The target was the Smg protein homolog from Neisseriaceae: MRNVVAFLLEHFADVRDIPQPQDLGEMLEDAGFEYDDISDALTCVHLLDELPEINQSSLHRQQPALRVYHIEELEILSTEIRGLLHFLEHSGTINAMQREYIIHALMHLPYDNITLENAKVLALLVLWAHRSELPVLIGDELMSVLHGKSTMQ

The starting binder was a nanobody (VHH) of 121 residues: QVQLQESGGGVVGPGGSLRLACAFSGRGSSKVPMAWFRQTPGEERDFVAAISSDGDETSYGDFVEGRFTITRDNAKNTVNLQMNFLKPEDTADYYCAALFNFRSPDLISYWGQGTQVTVSS

Here is the predicted structure of the unmutated complex.
């Protein structure tokens, strides 16, 4: 899905400019993207509208805190993925709502695609979709993922 | 492009059975989740059933109440809906659909043409 997300961020200035899923799927297929990559990316874009609600009635939890993971999340999300999310949130790069989006979207991917690379791709996607500011050093690291950091090894 | 063709619709008495079939073809079609929806005139399409790409997971709408069974045969590129104990309320156009993701059945990539099911006394 990395390649499809990179294409979306390159070709659209705003998430609201992205076509409806059926039209977008046809366009990406015509552009030569693999159906599995299209399906994963479009699922993650679709889930942007389903962001987890933060329960404001739990007022004592509005301050940054360690995220407690459920047993299913611990089985699926690696220590590296959880470490990334902790780092991004405590550096101020993402907020709690954006963290919950990334977790939710990862849980919709095939097990083999629940990777540190895809967690970084989803962080870029949600930050782009929300027009959030991106610190230069973190931005360069995340953007290198979209351009195939693995090819630098 | 995925192509979907439904068949097996028809007229049956209350308590009867029908088996709908959906033939699917095209690039990547054997690896996609599939679903059935139904629509009565003037209403939105209702979710009936979904099946994962490998066939290991299934999901059903509440109104099914154990009466319908979705299955797939990836070697023949077919998805089937076995409908038992049919009621007049089951009268509708039935649509096969390809999904982007089994867990998001509202995210449709392709629709079939539909096949009519009529349950009449």

The site lay on the target's helices, running from P21 to E50 and taking in H108. Residues are numbered sequentially along each chain, not by an antibody scheme. All structures and outcomes here are a model's predictions, unverified by measurement.

The binder's CDR3 loop made most of the starting contacts, through F100, N101 and the stretch from D106 to Y110. From CDR1, V32 rested on target Y35.

Round 1 combined two CDR3 swaps, S104L and L107V. Binder S104 had grazed target T43 and H108, while L107 had sat against target P21 and H46. Per the model, the pair probably lowered affinity sharply, and the starting design remained the incumbent. No reliable pose emerged. The shorter valine may have fallen short of the surface that leucine covered, but the round did not separate the two swaps.

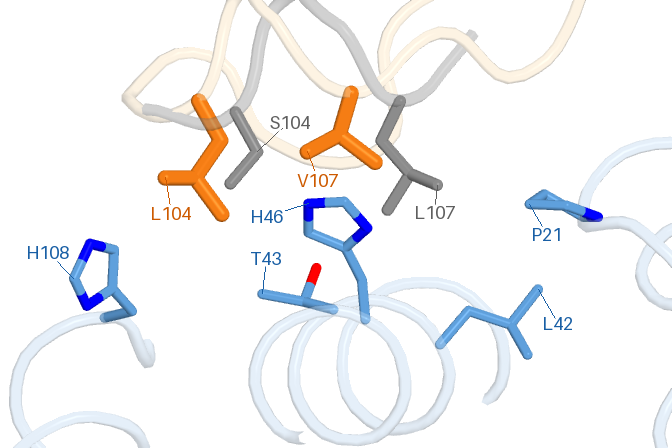
S104L and L107V near target P21, T43, H46 and H108, with old side chains in gray, new ones in orange and target residues in blue. Only one of the repeated predictions is pictured each time, with dashes for its possible hydrogen bonds; the discussion ignores those that don't recur across predictions.

Round 2 made L99F and I108L in CDR3. Binder L99 had brushed target Y35, and I108 had formed a backbone hydrogen bond to target Q22. In this variant, predicted binding was far weaker than in the incumbent, and both swaps were dropped. The model could not place the binder with confidence, leaving no contacts to explain the loss.

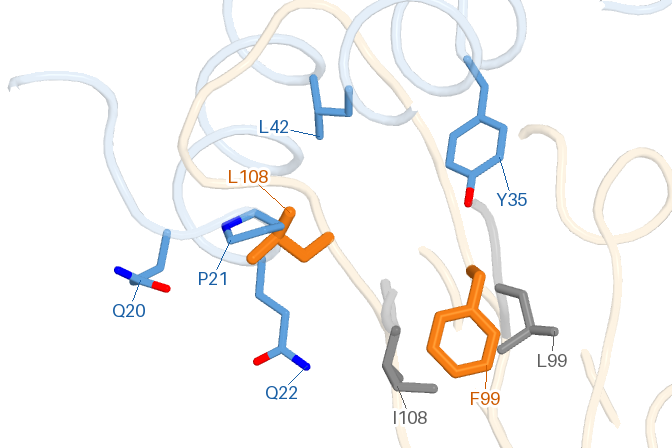
L99F and I108L laid onto the incumbent's pose, near target P21, Q22, Y35 and L42.

Round 3 tried R103L, replacing a CDR3 arginine in slight contact with target H108. When it went into the starting binder, computed affinity fell steeply, and the incumbent stood. The variant had no dependable pose, and so marginal a contact did not account for the drop.

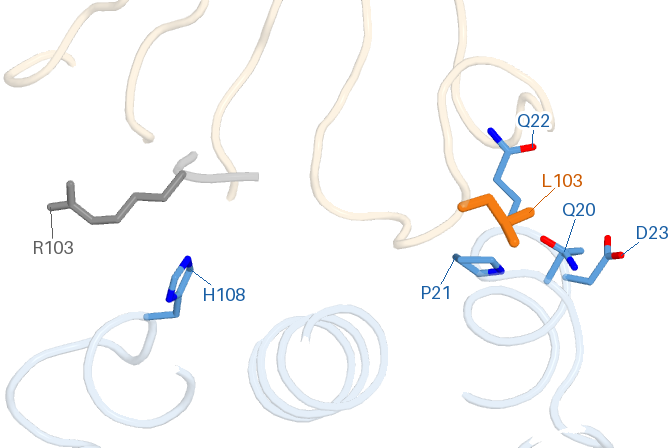
R103L laid onto the incumbent's pose, with target Q20 to D23 and H108.

Round 4 made L107S alone, at the leucine lying against target P21 and H46. The model indicated that this probably cut affinity heavily, so leucine stayed. No convincing pose was found. Both variants that shortened this side chain had fared badly, suggesting that the proline and histidine rings needed a nonpolar partner with leucine's reach.

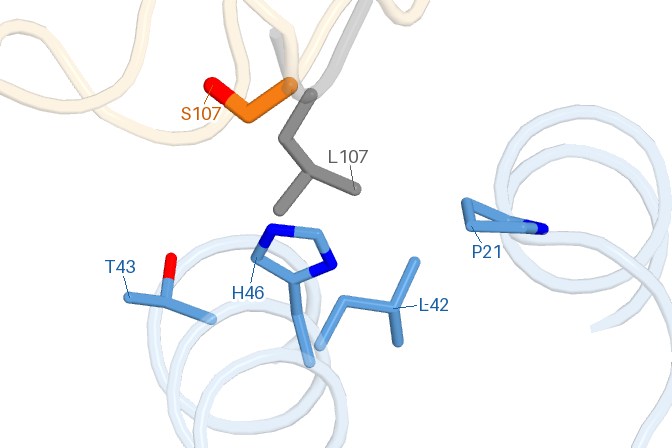
L107S overlaid on the incumbent's pose, beside target P21, L42, T43 and H46.

Round 5 paired F100Y with I108Q. Binder F100 had nestled against target P21, S39 and L42, and I108 had its backbone hydrogen bond to target Q22. In the double variant, modelled binding was much weaker than in the incumbent, and neither swap was kept. The pose was uncertain. A tyrosine hydroxyl could be costly to bury in a largely nonpolar patch, though I108Q might equally have been responsible.

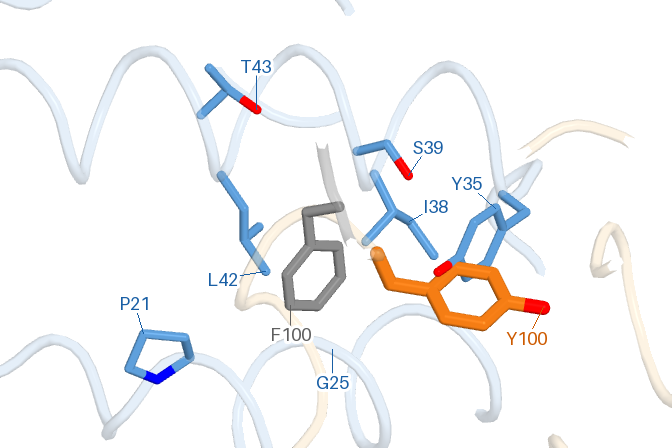
F100Y laid onto the incumbent's pose, among target P21, Y35, S39 and L42.

Round 6 made G28S in CDR1, where the glycine had no steady contact with the target. With serine in place, predicted affinity rose, and this variant became the incumbent. S28 had no steady contact either, so the interface did not explain the gain. Serine allows fewer backbone conformations than glycine and may have steadied the loop.

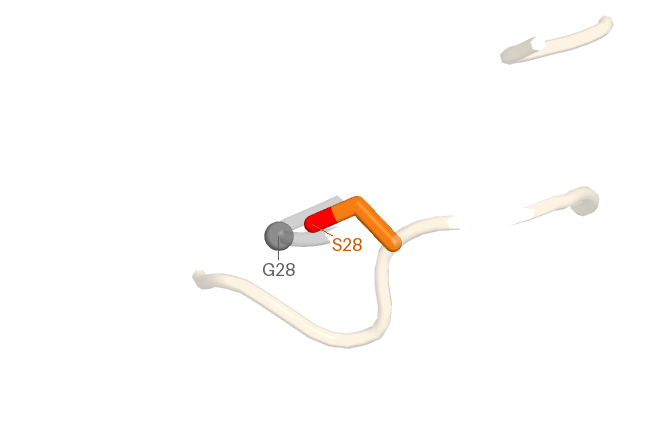
G28S, with no target residue close enough to be drawn.

Round 7 tried F100W, at a phenylalanine that now lay against target P21, Y35, S39 and L42. Per the model, the swap probably lowered affinity by a wide margin, and it was discarded. The tryptophan left P21, reached target G25, E29 and I38, and made a backbone hydrogen bond to S39. Binder L99 and N101 gained hydrogen bonds to target Y35 and T43 respectively, while binder S109 lost its bond to Y35. The larger ring touched more of the target but perhaps fitted it less well.

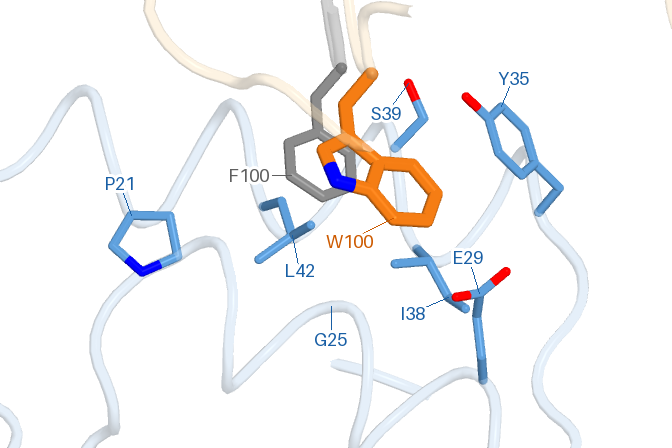
F100W among target P21, G25, E29, Y35, I38, S39 and L42.

Round 8 made S104K, where the serine had only skimmed target T43, H46, L47 and H108. In this variant, binding was predicted to be about as strong as in the incumbent, which was retained. The lysine lay along target L47 and H108 and formed a salt bridge with E50, and binder D106 was no longer close to that like charge. The cost of desolvating and ordering a lysine may have cancelled these benefits.

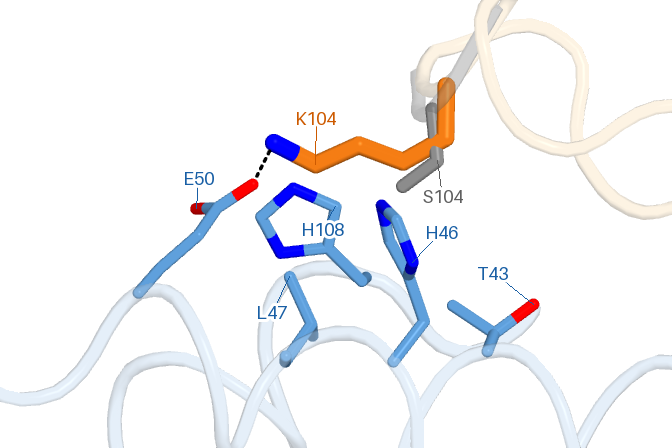
S104K beside target T43, H46, L47, E50 and H108.

Round 9 returned to R103L, this time in the binder carrying G28S, where the arginine had hydrogen-bonded to the backbone of target M107. When leucine went in, computed affinity rose, and the swap joined the incumbent. L103 gave up that bond and settled against target H108, whose ring plausibly suited a nonpolar neighbour. Only G28S distinguished this variant from that of round 3, so the swap's effect appeared to depend on the rest of the binder, perhaps through how the loops sat.

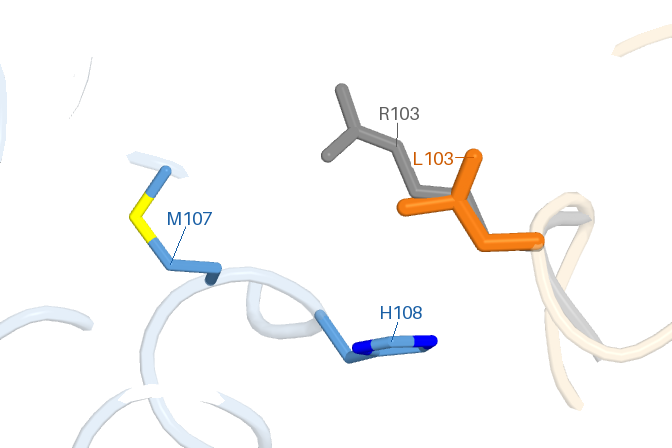
R103L next to target M107 and H108.

Round 10 repeated F100W with L103 present, the phenylalanine still touching target P21, Y35, S39 and L42. According to the model, it probably reduced affinity, and F100 stayed. The tryptophan added target G25 and I38 and a backbone hydrogen bond to S39, while binder N101 gained a hydrogen bond to target T43. Contact between this position and P21 was lost again, suggesting that phenylalanine's fit there mattered more than a wider footprint.

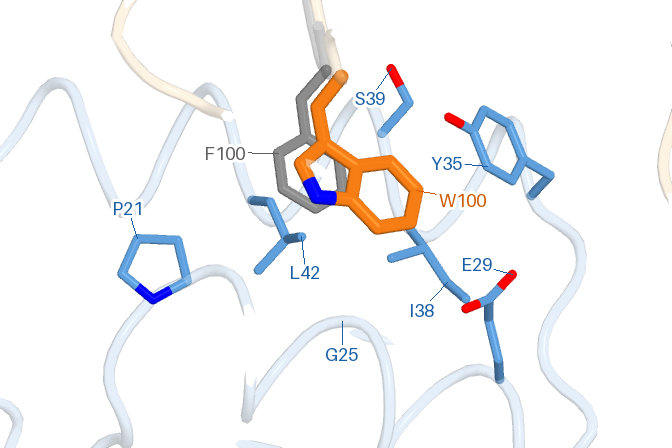
F100W with target P21, G25, Y35, I38, S39 and L42 around it.

Round 11 combined M34I in CDR1 with S104L. Binder M34 had no consistent target contact, and S104 still only skimmed target T43, H46, L47 and H108. In this variant, modelled binding was stronger than in the incumbent, and both swaps were carried forward. I34 remained out of steady contact, whereas L104 pressed against T43, L47 and H108.

Elsewhere, binder S28 met target Y35, binder K31 formed a salt bridge with target D36, and binder L99 made a backbone hydrogen bond to Y35. In exchange, binder F100 lost its packing against target S39, as did N101 and L107 against target T43. Leucine probably filled a partly nonpolar patch that serine had left open, although M34I could have contributed indirectly. The result also made L107V the likelier culprit in round 1.

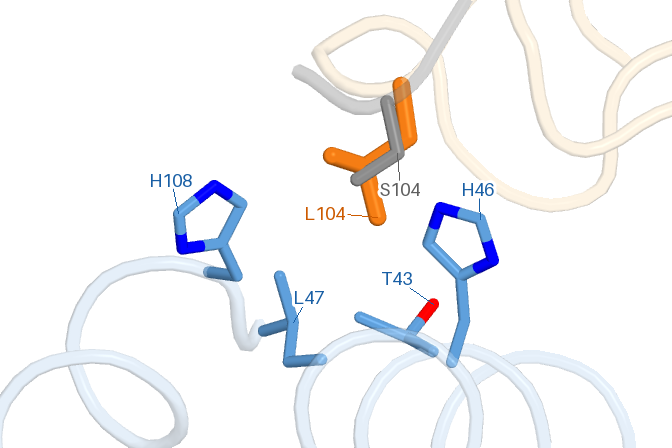
S104L beside target T43, H46, L47 and H108.

Round 12 made V32F, at the CDR1 valine resting on target Y35. With phenylalanine there, expected affinity fell, and valine was kept. F32 still touched Y35, but binder L99 lost its backbone hydrogen bond to that tyrosine and F100 lost its contact with it. The bulkier ring seemed to have crowded out the tyrosine's other partners.

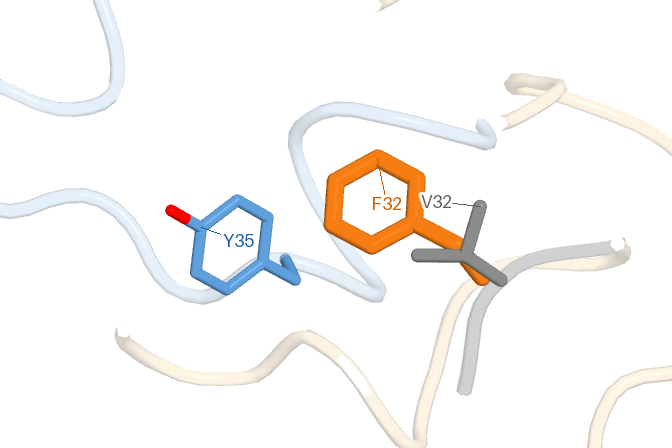
V32F next to target Y35.

Round 13 paired S109R with Y110F at the end of CDR3, where both old residues by then only grazed target Q22. Per the model, the pair probably weakened binding, and the incumbent held. R109 lay against target E29 and Y35 and formed a salt bridge with E29, which F110 touched lightly. Binder F100, however, lost its contact with Y35 and its backbone hydrogen bond to target S39, and D106 lost its hydrogen bond to target H46. The new charge pair apparently did not repay those losses, though neither swap was tested alone.

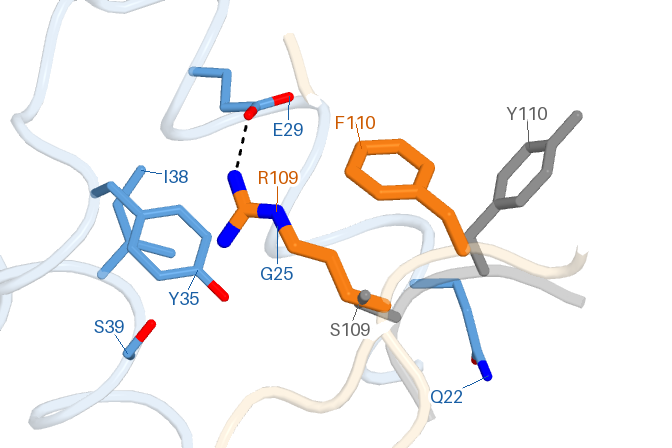
S109R and Y110F near target Q22, E29, Y35 and S39.

Round 14 tried D106Y. The binder's aspartate had hydrogen-bonded to target H46 while sitting near the like charge of target E50. In the tyrosine variant, predicted binding was weaker than in the incumbent, so aspartate stayed. Y106 found no steady partner, although binder F100 and N101 regained their packing against target S39 and T43 respectively. The bond to H46 was probably worth more than relief from the repulsion.

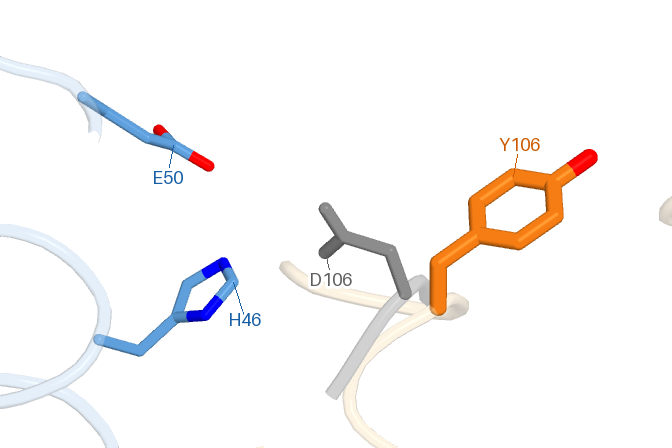
D106Y with target H46 and E50.

Round 15 made N101F, replacing an asparagine that had hydrogen-bonded to target T43 and to the backbone of target H108. When phenylalanine went in, computed affinity dropped sharply, and the swap was rejected. The model gave no trustworthy pose. A phenyl ring could supply neither side-chain hydrogen bond and may also have been too large for the space.

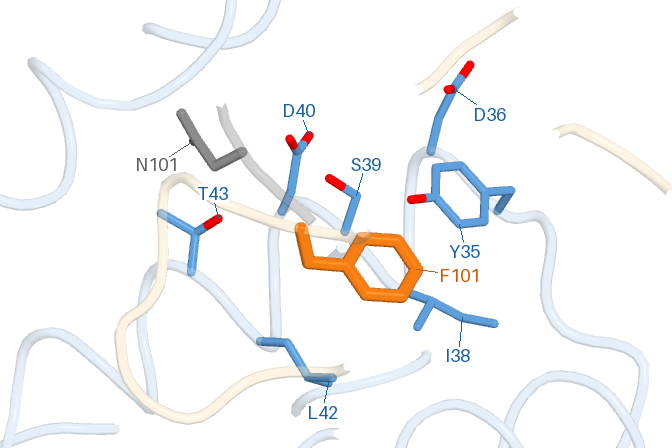
N101F laid onto the incumbent's pose, near target S39, D40, L42 and T43.

The best design carried G28S, M34I, R103L and S104L. It had a confidently modelled interface and was predicted to bind far better than the start.

Its sequence was: QVQLQESGGGVVGPGGSLRLACAFSGRSSSKVPIAWFRQTPGEERDFVAAISSDGDETSYGDFVEGRFTITRDNAKNTVNLQMNFLKPEDTADYYCAALFNFLLPDLISYWGQGTQVTVSS

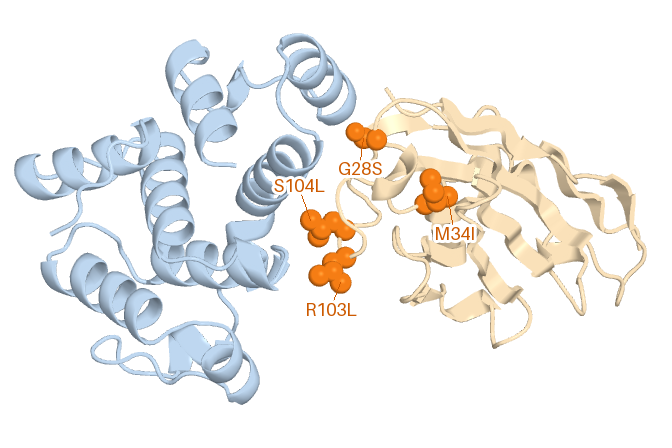
The final complex, with the target in pale blue, the binder in pale orange and the side chains that differ from the start as orange spheres.

The predictions favored a CDR3 that laid closely fitting nonpolar side chains across the target's helices. That meant phenylalanine at binder position 100 against target P21, G25, Y35 and L42, and leucine at 107 against target P21 and H46. Leucine also suited 103, on target H108, and 104, on target T43, L47 and H108. The former helped only once G28S was present, and the latter's gain came together with M34I.

Among polar contacts, the predictions favored asparagine at binder 101 for target T43 and the H108 backbone, and aspartate at 106 for target H46, despite nearby E50. Target Y35 was best served by the binder's compact S28 and V32 and a backbone hydrogen bond from L99, with binder K31 pairing with target D36 alongside.

The model disfavored shortening the side chain at binder 107, enlarging those at 32 or 100, and trading the hydrogen-bonding residues at 101 or 106 for aromatic ones. Variants with new salt bridges to target E29 or E50 brought no predicted gain, and added contacts alone were a poor guide to which designs the model preferred.